Engineer: One helical glutamate on our target, an HxlR family transcriptional regulator from Euryarchaeota, meets all three heavy-chain CDR loops of the starting antibody Fv.

Target: MKNHCKDACLCPITGIIDVVAKKWSVCIVSLLGSYECMRFNEIKRELTGISPKSLSDRLRELHREGLIHKKVYAEVPLRVEYSLTEDGRCLFEALKPLMEWVTERRSTT

Starting Fv: VH: EVQLQQSGAELVKPGASVKLSCKASGYTFTNHNMHWVKQRPGRGLEWIGRILIVLNMEKYNEKFKSKATLTVDKPSSTAYMQLSSLTSEDSAVYYCARFNFYPDYALDYWGQGTTLTVSS VL: QAVVTQESALTTSPGETVTLTCRSSTGAVTDDDDANWVQEKPDHLFTGLIGGTSNRIPGVPARFSGSLIGNKAALTITGAQTEDEAIYFCALEDDKGLVFGGGTKLTVL

In silico complex, binder last:
Amino acid sequence: MKNHCKDACLCPITGIIDVVAKKWSVCIVSLLGSYECMRFNEIKRELTGISPKSLSDRLRELHREGLIHKKVYAEVPLRVEYSLTEDGRCLFEALKPLMEWVTERRSTT
Amino acid sequence: EVQLQQSGAELVKPGASVKLSCKASGYTFTNHNMHWVKQRPGRGLEWIGRILIVLNMEKYNEKFKSKATLTVDKPSSTAYMQLSSLTSEDSAVYYCARFNFYPDYALDYWGQGTTLTVSS
Amino acid sequence: QAVVTQESALTTSPGETVTLTCRSSTGAVTDDDDANWVQEKPDHLFTGLIGGTSNRIPGVPARFSGSLIGNKAALTITGAQTEDEAIYFCALEDDKGLVFGGGTKLTVL
Repeated sequence: MKNHCKDACLCPITGIIDVVAKKWSVCIVSLLGSYECMRFNEIKRELTGISPKSLSDRLRELHREGLIHKKVYAEVPLRVEYSLTEDGRCLFEALKPLMEWVTERRSTT
Repeated sequence: EVQLQQSGAELVKPGASVKLSCKASGYTFTNHNMHWVKQRPGRGLEWIGRILIVLNMEKYNEKFKSKATLTVDKPSSTAYMQLSSLTSEDSAVYYCARFNFYPDYALDYWGQGTTLTVSS
Repeated sequence: QAVVTQESALTTSPGETVTLTCRSSTGAVTDDDDANWVQEKPDHLFTGLIGGTSNRIPGVPARFSGSLIGNKAALTITGAQTEDEAIYFCALEDDKGLVFGGGTKLTVL
């Protein structure tokens, strides 16, 4: 039994965690994981209370970290769609237990 | 095969509350939204609201904000709508309808409807 | 919130092409409104036809198509059949939610 404590002792405090830990980032990843593909205005309408600036900032951050695709179609008006990358889908799957736990805490009434 | 099975007809008194159900089958429940729609004769269709199941977030038509409460039970794949302080204006047929984003962006499957009659 | 307007009734004949329209009180209908077309047949049988302006739902006959025409959403039935006699609702989505039109009663004689 070697390296067990070594693997369990680190907590990442910077980097991708700074992006993933934001409220709207988790929501966006969960939407795209469940619904596969969405446009900007669709995400905004579904996430009641998000501002256009916050949504734009979160999408840009997630794209920069390689967690989402931004697909641009040459149409009038320009059509832009968002979806998870393979990395983004791995993150989505990793978030499921947390989302289940959160849901259980809220729904007891 | 996708199915939305709604609960049976309800006959209730004014002032009471009722909870209508919509059981989904044939797909992954959390991968879609559930919408609720009211139909009265001569009044067409009114959108009541939807629940974003993956995040458990509701959005309501302002007209129904104090009337309807949307919930889900994920383990049973069942959506619920509670209607409170019932009046004769609430007598209608109520539908659940699934919304799919990609690729259709559509209300693709509808329940059979639940008839609610509010009579004194 | 927007008012969505449809023709109250239209009459066509088998084999004819008919176009139903869907207008918004707030301006031109665009792809961002996610126009939906839904068919109601007797005994409250609702079936989705078109979403996202032009996306035919799997299993819907190819004679049904959706488009934008003259600032309106449009449902075109190319080669109408007697079983297409039904009520057709459109729905548009904005920041406040989904708004249904009044429905078009299509008669096929």

Analyst: That is target Glu46, with every chain numbered sequentially rather than by an antibody scheme. All structures and binding effects here come from computation, so they are presumably sensible guesses, but none is a measurement. Each round is compared with the parent, the best design so far.

Engineer: Round one is heavy Tyr102Pro, in CDR-H3. The tyrosine rests against target Glu36 and Cys37.

Analyst: Predicted affinity is lower, so the parent stands. The variant has no reliable pose, but proline probably cannot cover that target loop and may bend CDR-H3.

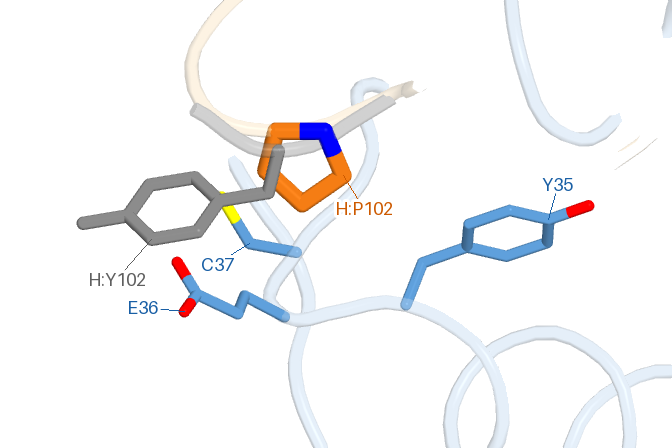
Heavy Tyr102Pro beside target Tyr35, Glu36 and Cys37, with the old side chain gray, the new one orange and target residues blue. The close-ups each come from a single predicted structure, whose polar contacts are dashed; the description keeps to bonds found in a majority of the models.

Engineer: What about heavy Tyr105His, in the same loop? This tyrosine lies against target Glu42.

Analyst: Predicted affinity is much higher, and this becomes the parent. Histidine hydrogen-bonds to Glu42, while heavy Val54 gains contact with target Tyr35 and light Asp32 packs against target Asn41. The smaller ring presumably places a donor where the carboxylate can use it.

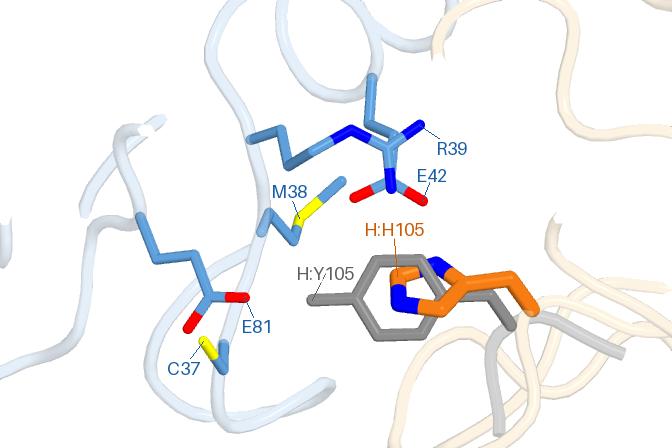
Heavy Tyr105His with target Cys37, Met38, Arg39, Glu42 and Glu81.

Engineer: Next is heavy Phe101Gly, also in CDR-H3. The ring touches target Tyr35, Met38 and Glu46.

Analyst: That gives far lower predicted affinity and no dependable pose. Glycine likely leaves a gap among those residues and loosens the loop. Phe101 stays.

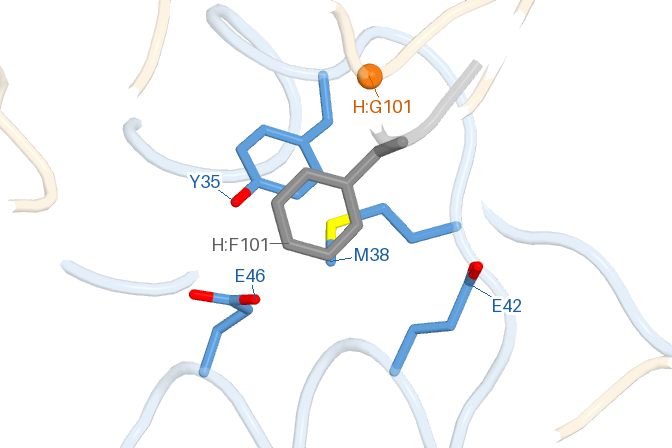
Heavy Phe101Gly with target Tyr35, Met38, Glu42 and Glu46.

Engineer: In CDR-H2, heavy Asn56 makes a backbone hydrogen bond with target Arg106. How does Asn56Asp fare?

Analyst: Predicted affinity is essentially unchanged, and the parent keeps asparagine. Aspartate forms a salt bridge with Arg106, and heavy Arg50 gains a hydrogen bond to target Thr48. Perhaps the charge pair only repays the cost of shedding water.

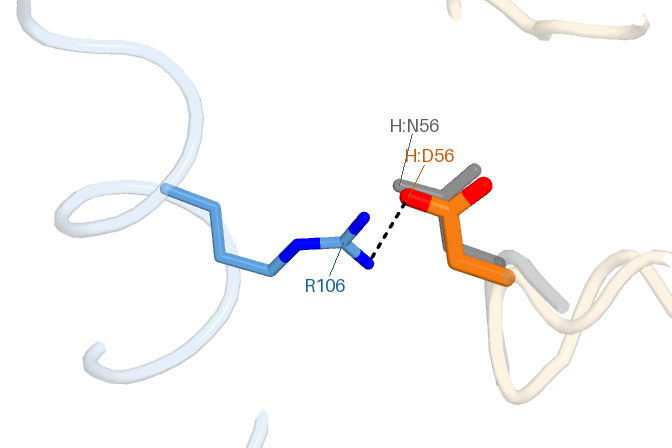
Heavy Asn56Asp with target Arg106.

Engineer: Now take heavy Asn56Arg + heavy Met57Leu + light Asp95Tyr. In the parent, these meet target Arg106, Leu47 and Lys44 respectively, the last through a salt bridge from CDR-L3.

Analyst: The set is dropped, with much lower predicted affinity and no trustworthy pose. Arginine might repel target Arg106, and tyrosine cannot keep the salt bridge, but no single substitution can be blamed.

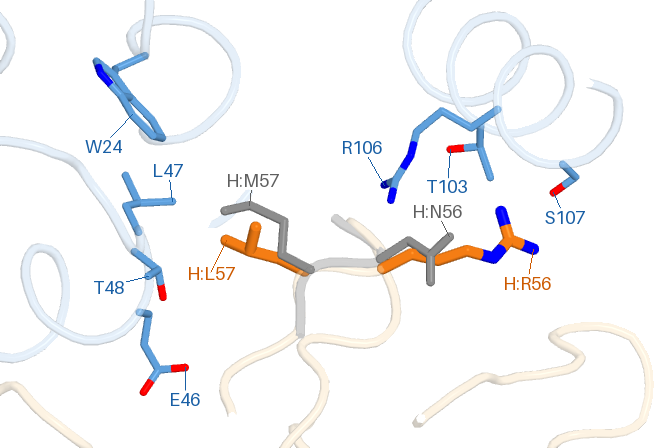
Heavy Asn56Arg + Met57Leu, laid onto the parent's pose, with target Trp24, Glu46, Leu47, Thr48, Thr103, Arg106 and Ser107.

Engineer: And light Glu93Phe, in CDR-L3? The glutamate packs and forms a salt bridge with target Arg45, close to target Glu46.

Analyst: Predicted affinity is higher, giving a new parent. Phenylalanine still lies against Arg45. Light Asp31 gains a backbone hydrogen bond with target Arg39, while light Asp32 loses its own with Arg45 and light Asp95 loses target Lys44. Removing a negative charge beside Glu46 plausibly outweighs the lost bonds, and aromatic rings pair well with arginine.

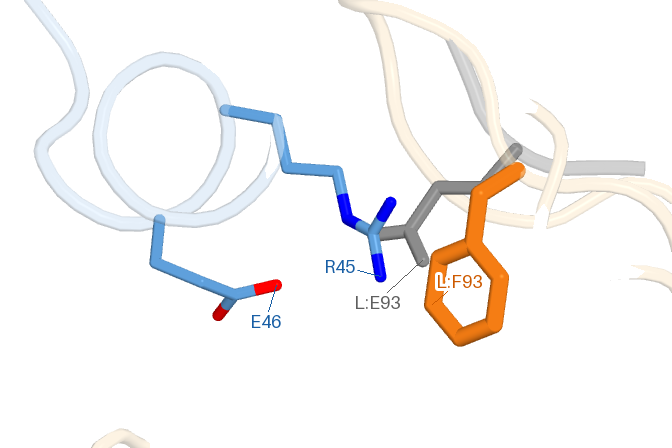
Light Glu93Phe with target Arg45 and Glu46.

Engineer: What happens with heavy His105Asp? The histidine hydrogen-bonds to target Glu42.

Analyst: Predicted affinity is far lower, so histidine remains. Aspartate forms a salt bridge with target Arg39, but light Asp32 loses its bridge to that arginine. The likely result is no net gain there, plus repulsion from Glu42 where a hydrogen bond used to be.

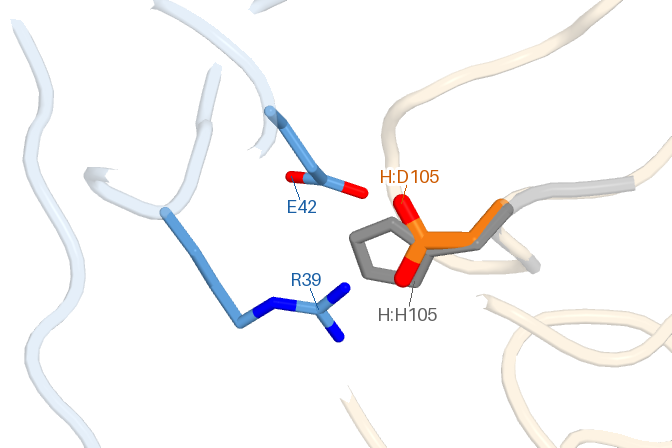
Heavy His105Asp with target Arg39 and Glu42.

Engineer: Then heavy Phe101Ile, replacing the ring that contacts target Tyr35, Met38 and Glu46.

Analyst: Phenylalanine stays, as predicted affinity is much lower and the pose is uncertain. Taken with glycine, this suggests that the spot needs a flat ring, and that a branched hydrophobic side chain is no substitute.

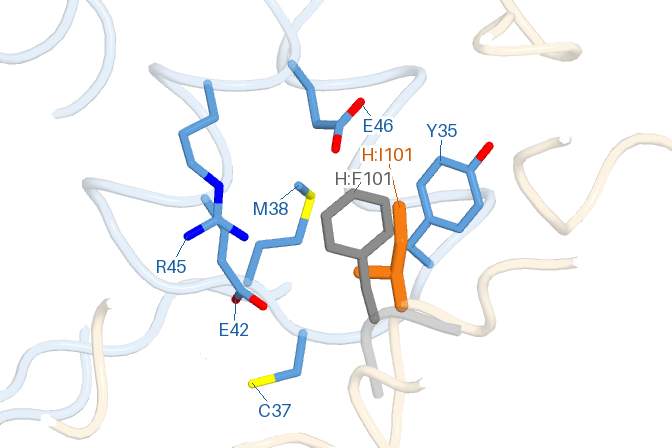
Heavy Phe101Ile with target Tyr35, Cys37, Met38, Glu42, Arg45 and Glu46.

Engineer: Heavy Val54, in CDR-H2, sits against target Ser34 and Tyr35. What does Val54Tyr do?

Analyst: It leaves predicted affinity far lower, and valine is kept. No convincing pose emerges, so I can only infer that tyrosine is too bulky against this helix.

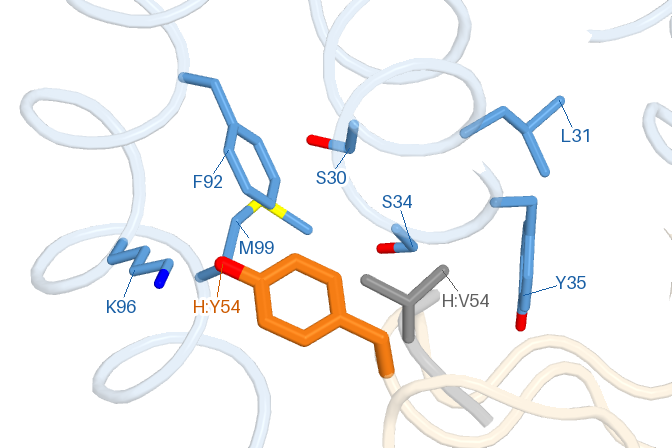
Heavy Val54Tyr with target Ser30, Leu31, Ser34, Tyr35, Phe92, Lys96 and Met99.

Engineer: Consider heavy Asn31Arg + heavy Leu55Met + light Phe93Asp. Asn31, in CDR-H1, grazes target Ser34 and Tyr35. Leu55, in CDR-H2, touches target Cys27 and Leu31, and Phe93 touches target Arg45.

Analyst: Much lower predicted affinity leaves the parent in place. The arginine forms a salt bridge with target Glu36, the methionine adds target Ser30, and the aspartate pairs with Arg45. Light Asp32 regains its backbone bond with Arg45, but it and light Asp31 lose their bonds to target Arg39. Putting an acid back beside target Glu46 may hurt, though this round cannot separate the causes.

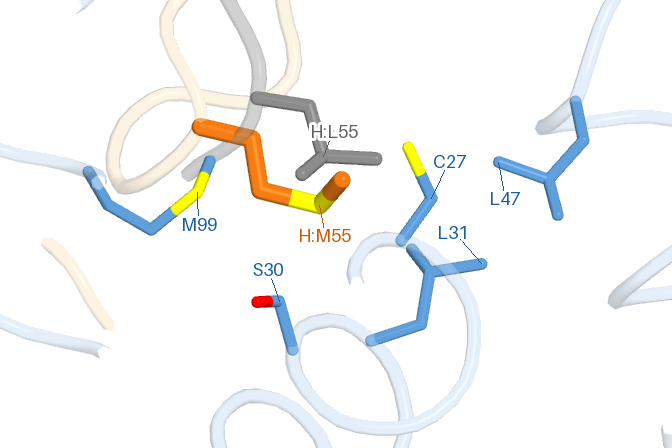
Heavy Leu55Met with target Cys27, Ser30, Leu31, Leu47 and Met99.

Engineer: How about heavy Leu55Phe alone, again starting from contacts with target Cys27 and Leu31?

Analyst: Predicted affinity is lower, and leucine stays. The ring leaves Cys27 and touches target Ser30, Leu31 and Met99, with a backbone hydrogen bond to target Arg106. Despite some gains elsewhere, heavy Asn33 and Arg50 each lose a hydrogen bond to target Glu46, and heavy Val54 leaves target Ser34. The bulk seems to shift its neighbours.

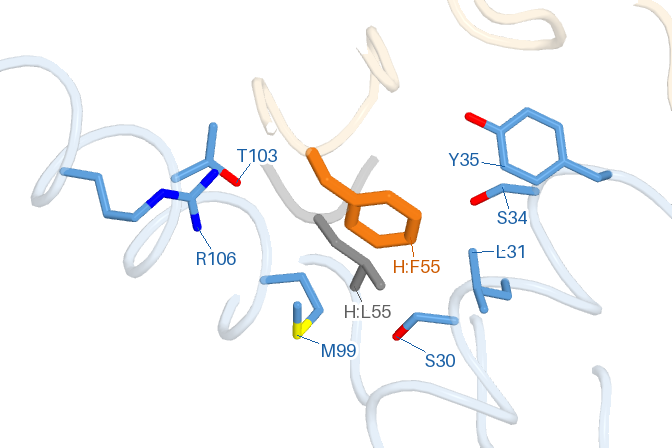
Heavy Leu55Phe with target Ser30, Leu31, Ser34, Tyr35, Met99, Thr103 and Arg106.

Engineer: Next come heavy Asn33Ala + Phe101His. Asn33, in CDR-H1, hydrogen-bonds to target Tyr35 and Glu46, and Phe101 packs against both and target Met38.

Analyst: Together they give higher predicted affinity and become the parent. Alanine only brushes Tyr35. Histidine gives up Met38 but keeps a ring against Tyr35 and Glu46, and hydrogen-bonds to the latter. It may take over the asparagine's job while alanine makes room, but neither substitution is tested alone.

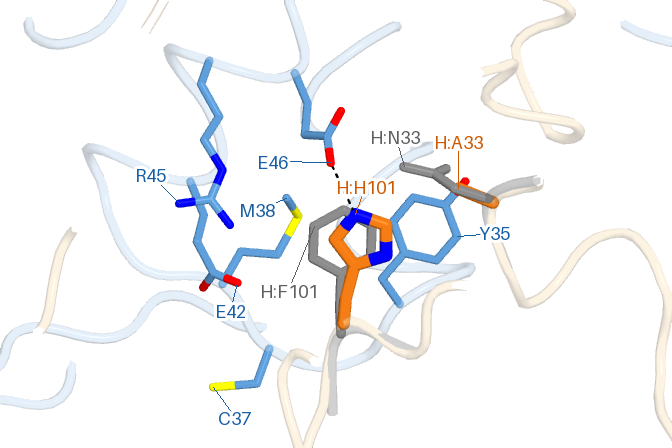
Heavy Asn33Ala + Phe101His with target Tyr35, Cys37, Met38, Glu42, Arg45 and Glu46.

Engineer: What about heavy Leu55Ile + Asn56Asp + Lys59Leu, all in CDR-H2? Leu55 touches target Cys27 and Leu31, Asn56 now scarcely meets target Arg106, and Lys59 hydrogen-bonds to the backbone of target Arg45.

Analyst: All three carry forward, with higher predicted affinity. Isoleucine keeps both contacts and adds target Met99. Aspartate makes a salt bridge and a backbone hydrogen bond with Arg106, and leucine settles against target Thr48. Closer hydrophobic packing may help, but the credit belongs to the set, especially as Asn56Asp alone was neutral in an earlier parent.

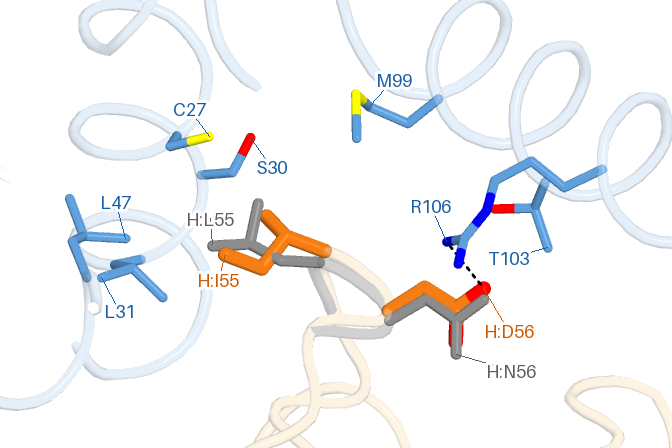
Heavy Leu55Ile + Asn56Asp with target Cys27, Ser30, Leu31, Leu47, Met99, Thr103 and Arg106.

Engineer: Now heavy Ile55Leu + heavy His101Phe + light Phe93Glu, each restoring a starting residue. Ile55 contacts target Cys27, Leu31 and Met99. His101 contacts target Tyr35 and hydrogen-bonds to target Glu46, and Phe93 rests on target Arg45.

Analyst: Predicted affinity is far lower, so none is adopted. Leucine loses Met99, and heavy Val54 loses target Phe92. Phenylalanine regains target Met38 but cannot hydrogen-bond, while glutamate pairs with Arg45. With heavy Ala33 still present, Glu46 has one donor fewer and an acidic neighbour again. That could explain the drop, though the shares are unknown.

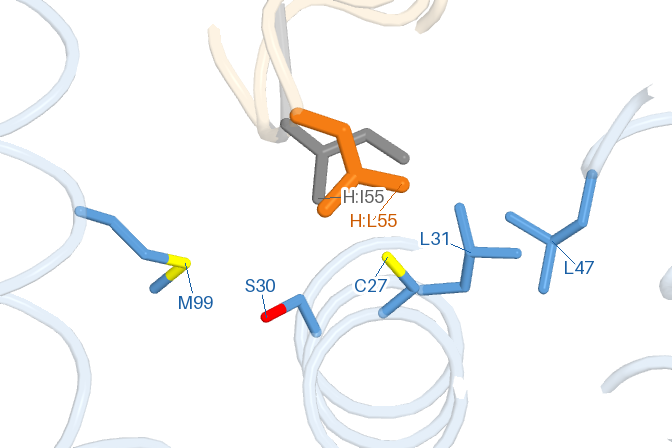
Heavy Ile55Leu with target Cys27, Ser30, Leu31, Leu47 and Met99.

Engineer: And heavy Ile55Met by itself? Isoleucine lies against target Cys27, Leu31 and Met99.

Analyst: Here predicted affinity is much lower, and isoleucine is retained. Methionine trades Met99 for target Ser30, and heavy Val54 loses both Ser30 and target Phe92. A compact, branched side chain probably seats this loop best. Reaching Met99 is evidently not enough, since phenylalanine reaches it too.

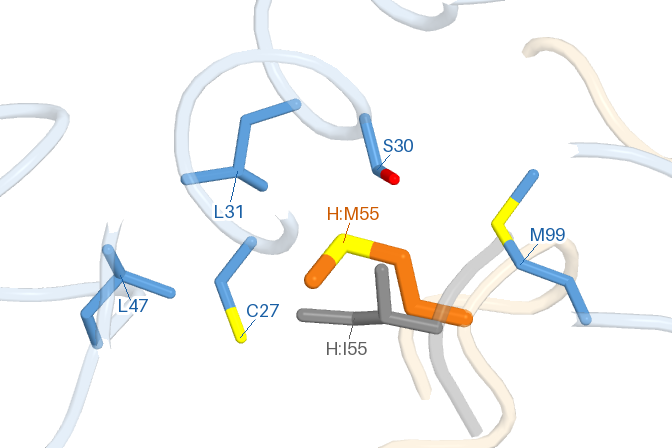
Heavy Ile55Met with target Cys27, Ser30, Leu31, Leu47 and Met99.

Engineer: Which design is best overall?

Analyst: The parent from round thirteen, with heavy Asn33Ala + Leu55Ile + Asn56Asp + Lys59Leu + Phe101His + Tyr105His and light Glu93Phe. Its predicted affinity is much higher than the starting design's, and its interface is confidently modelled.

Final Fv: VH: EVQLQQSGAELVKPGASVKLSCKASGYTFTNHAMHWVKQRPGRGLEWIGRILIVIDMELYNEKFKSKATLTVDKPSSTAYMQLSSLTSEDSAVYYCARFNHYPDHALDYWGQGTTLTVSS VL: QAVVTQESALTTSPGETVTLTCRSSTGAVTDDDDANWVQEKPDHLFTGLIGGTSNRIPGVPARFSGSLIGNKAALTITGAQTEDEAIYFCALFDDKGLVFGGGTKLTVL

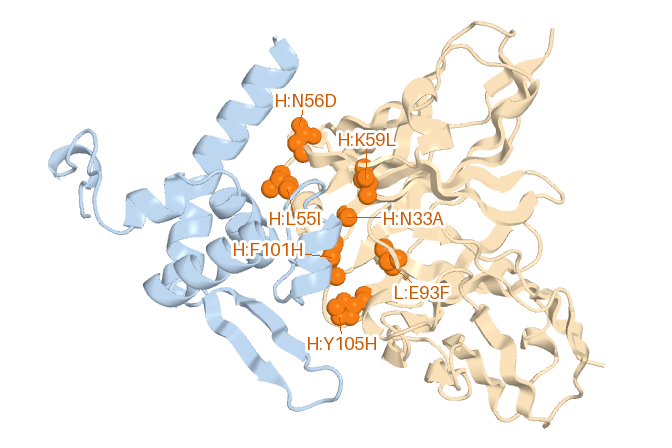
The whole final complex, with the target pale blue, the binder pale orange and side chains that differ from the start as orange spheres.

Engineer: So what does this target want from a binder?

Analyst: The predictions favor hydrogen-bond donors for its glutamates: heavy His105 for target Glu42, and heavy Arg50 with His101, alongside Ala33, for target Glu46. They favor rings at heavy 101 against target Tyr35, heavy 102 against target Glu36 and Cys37, and light 93 against target Arg45.

Compact hydrophobic side chains suit the helical patch, with heavy Val54 on target Ser30, Ser34 and Phe92, and heavy Ile55 on target Cys27, Leu31 and Met99. Heavy Met57 and Leu59 cover target Leu47 and Thr48. Light Asp32 and Asp34 pair with target Arg39, Asp34 also with Arg45, and heavy Asp56 with target Arg106.

The predictions disfavor glycine or isoleucine at heavy 101, proline at heavy 102, bulky rings at heavy 54 or 55, and methionine at heavy 55. They also argue against acids at heavy 105 or light 93, where a salt bridge to a target arginine comes with a target glutamate next door.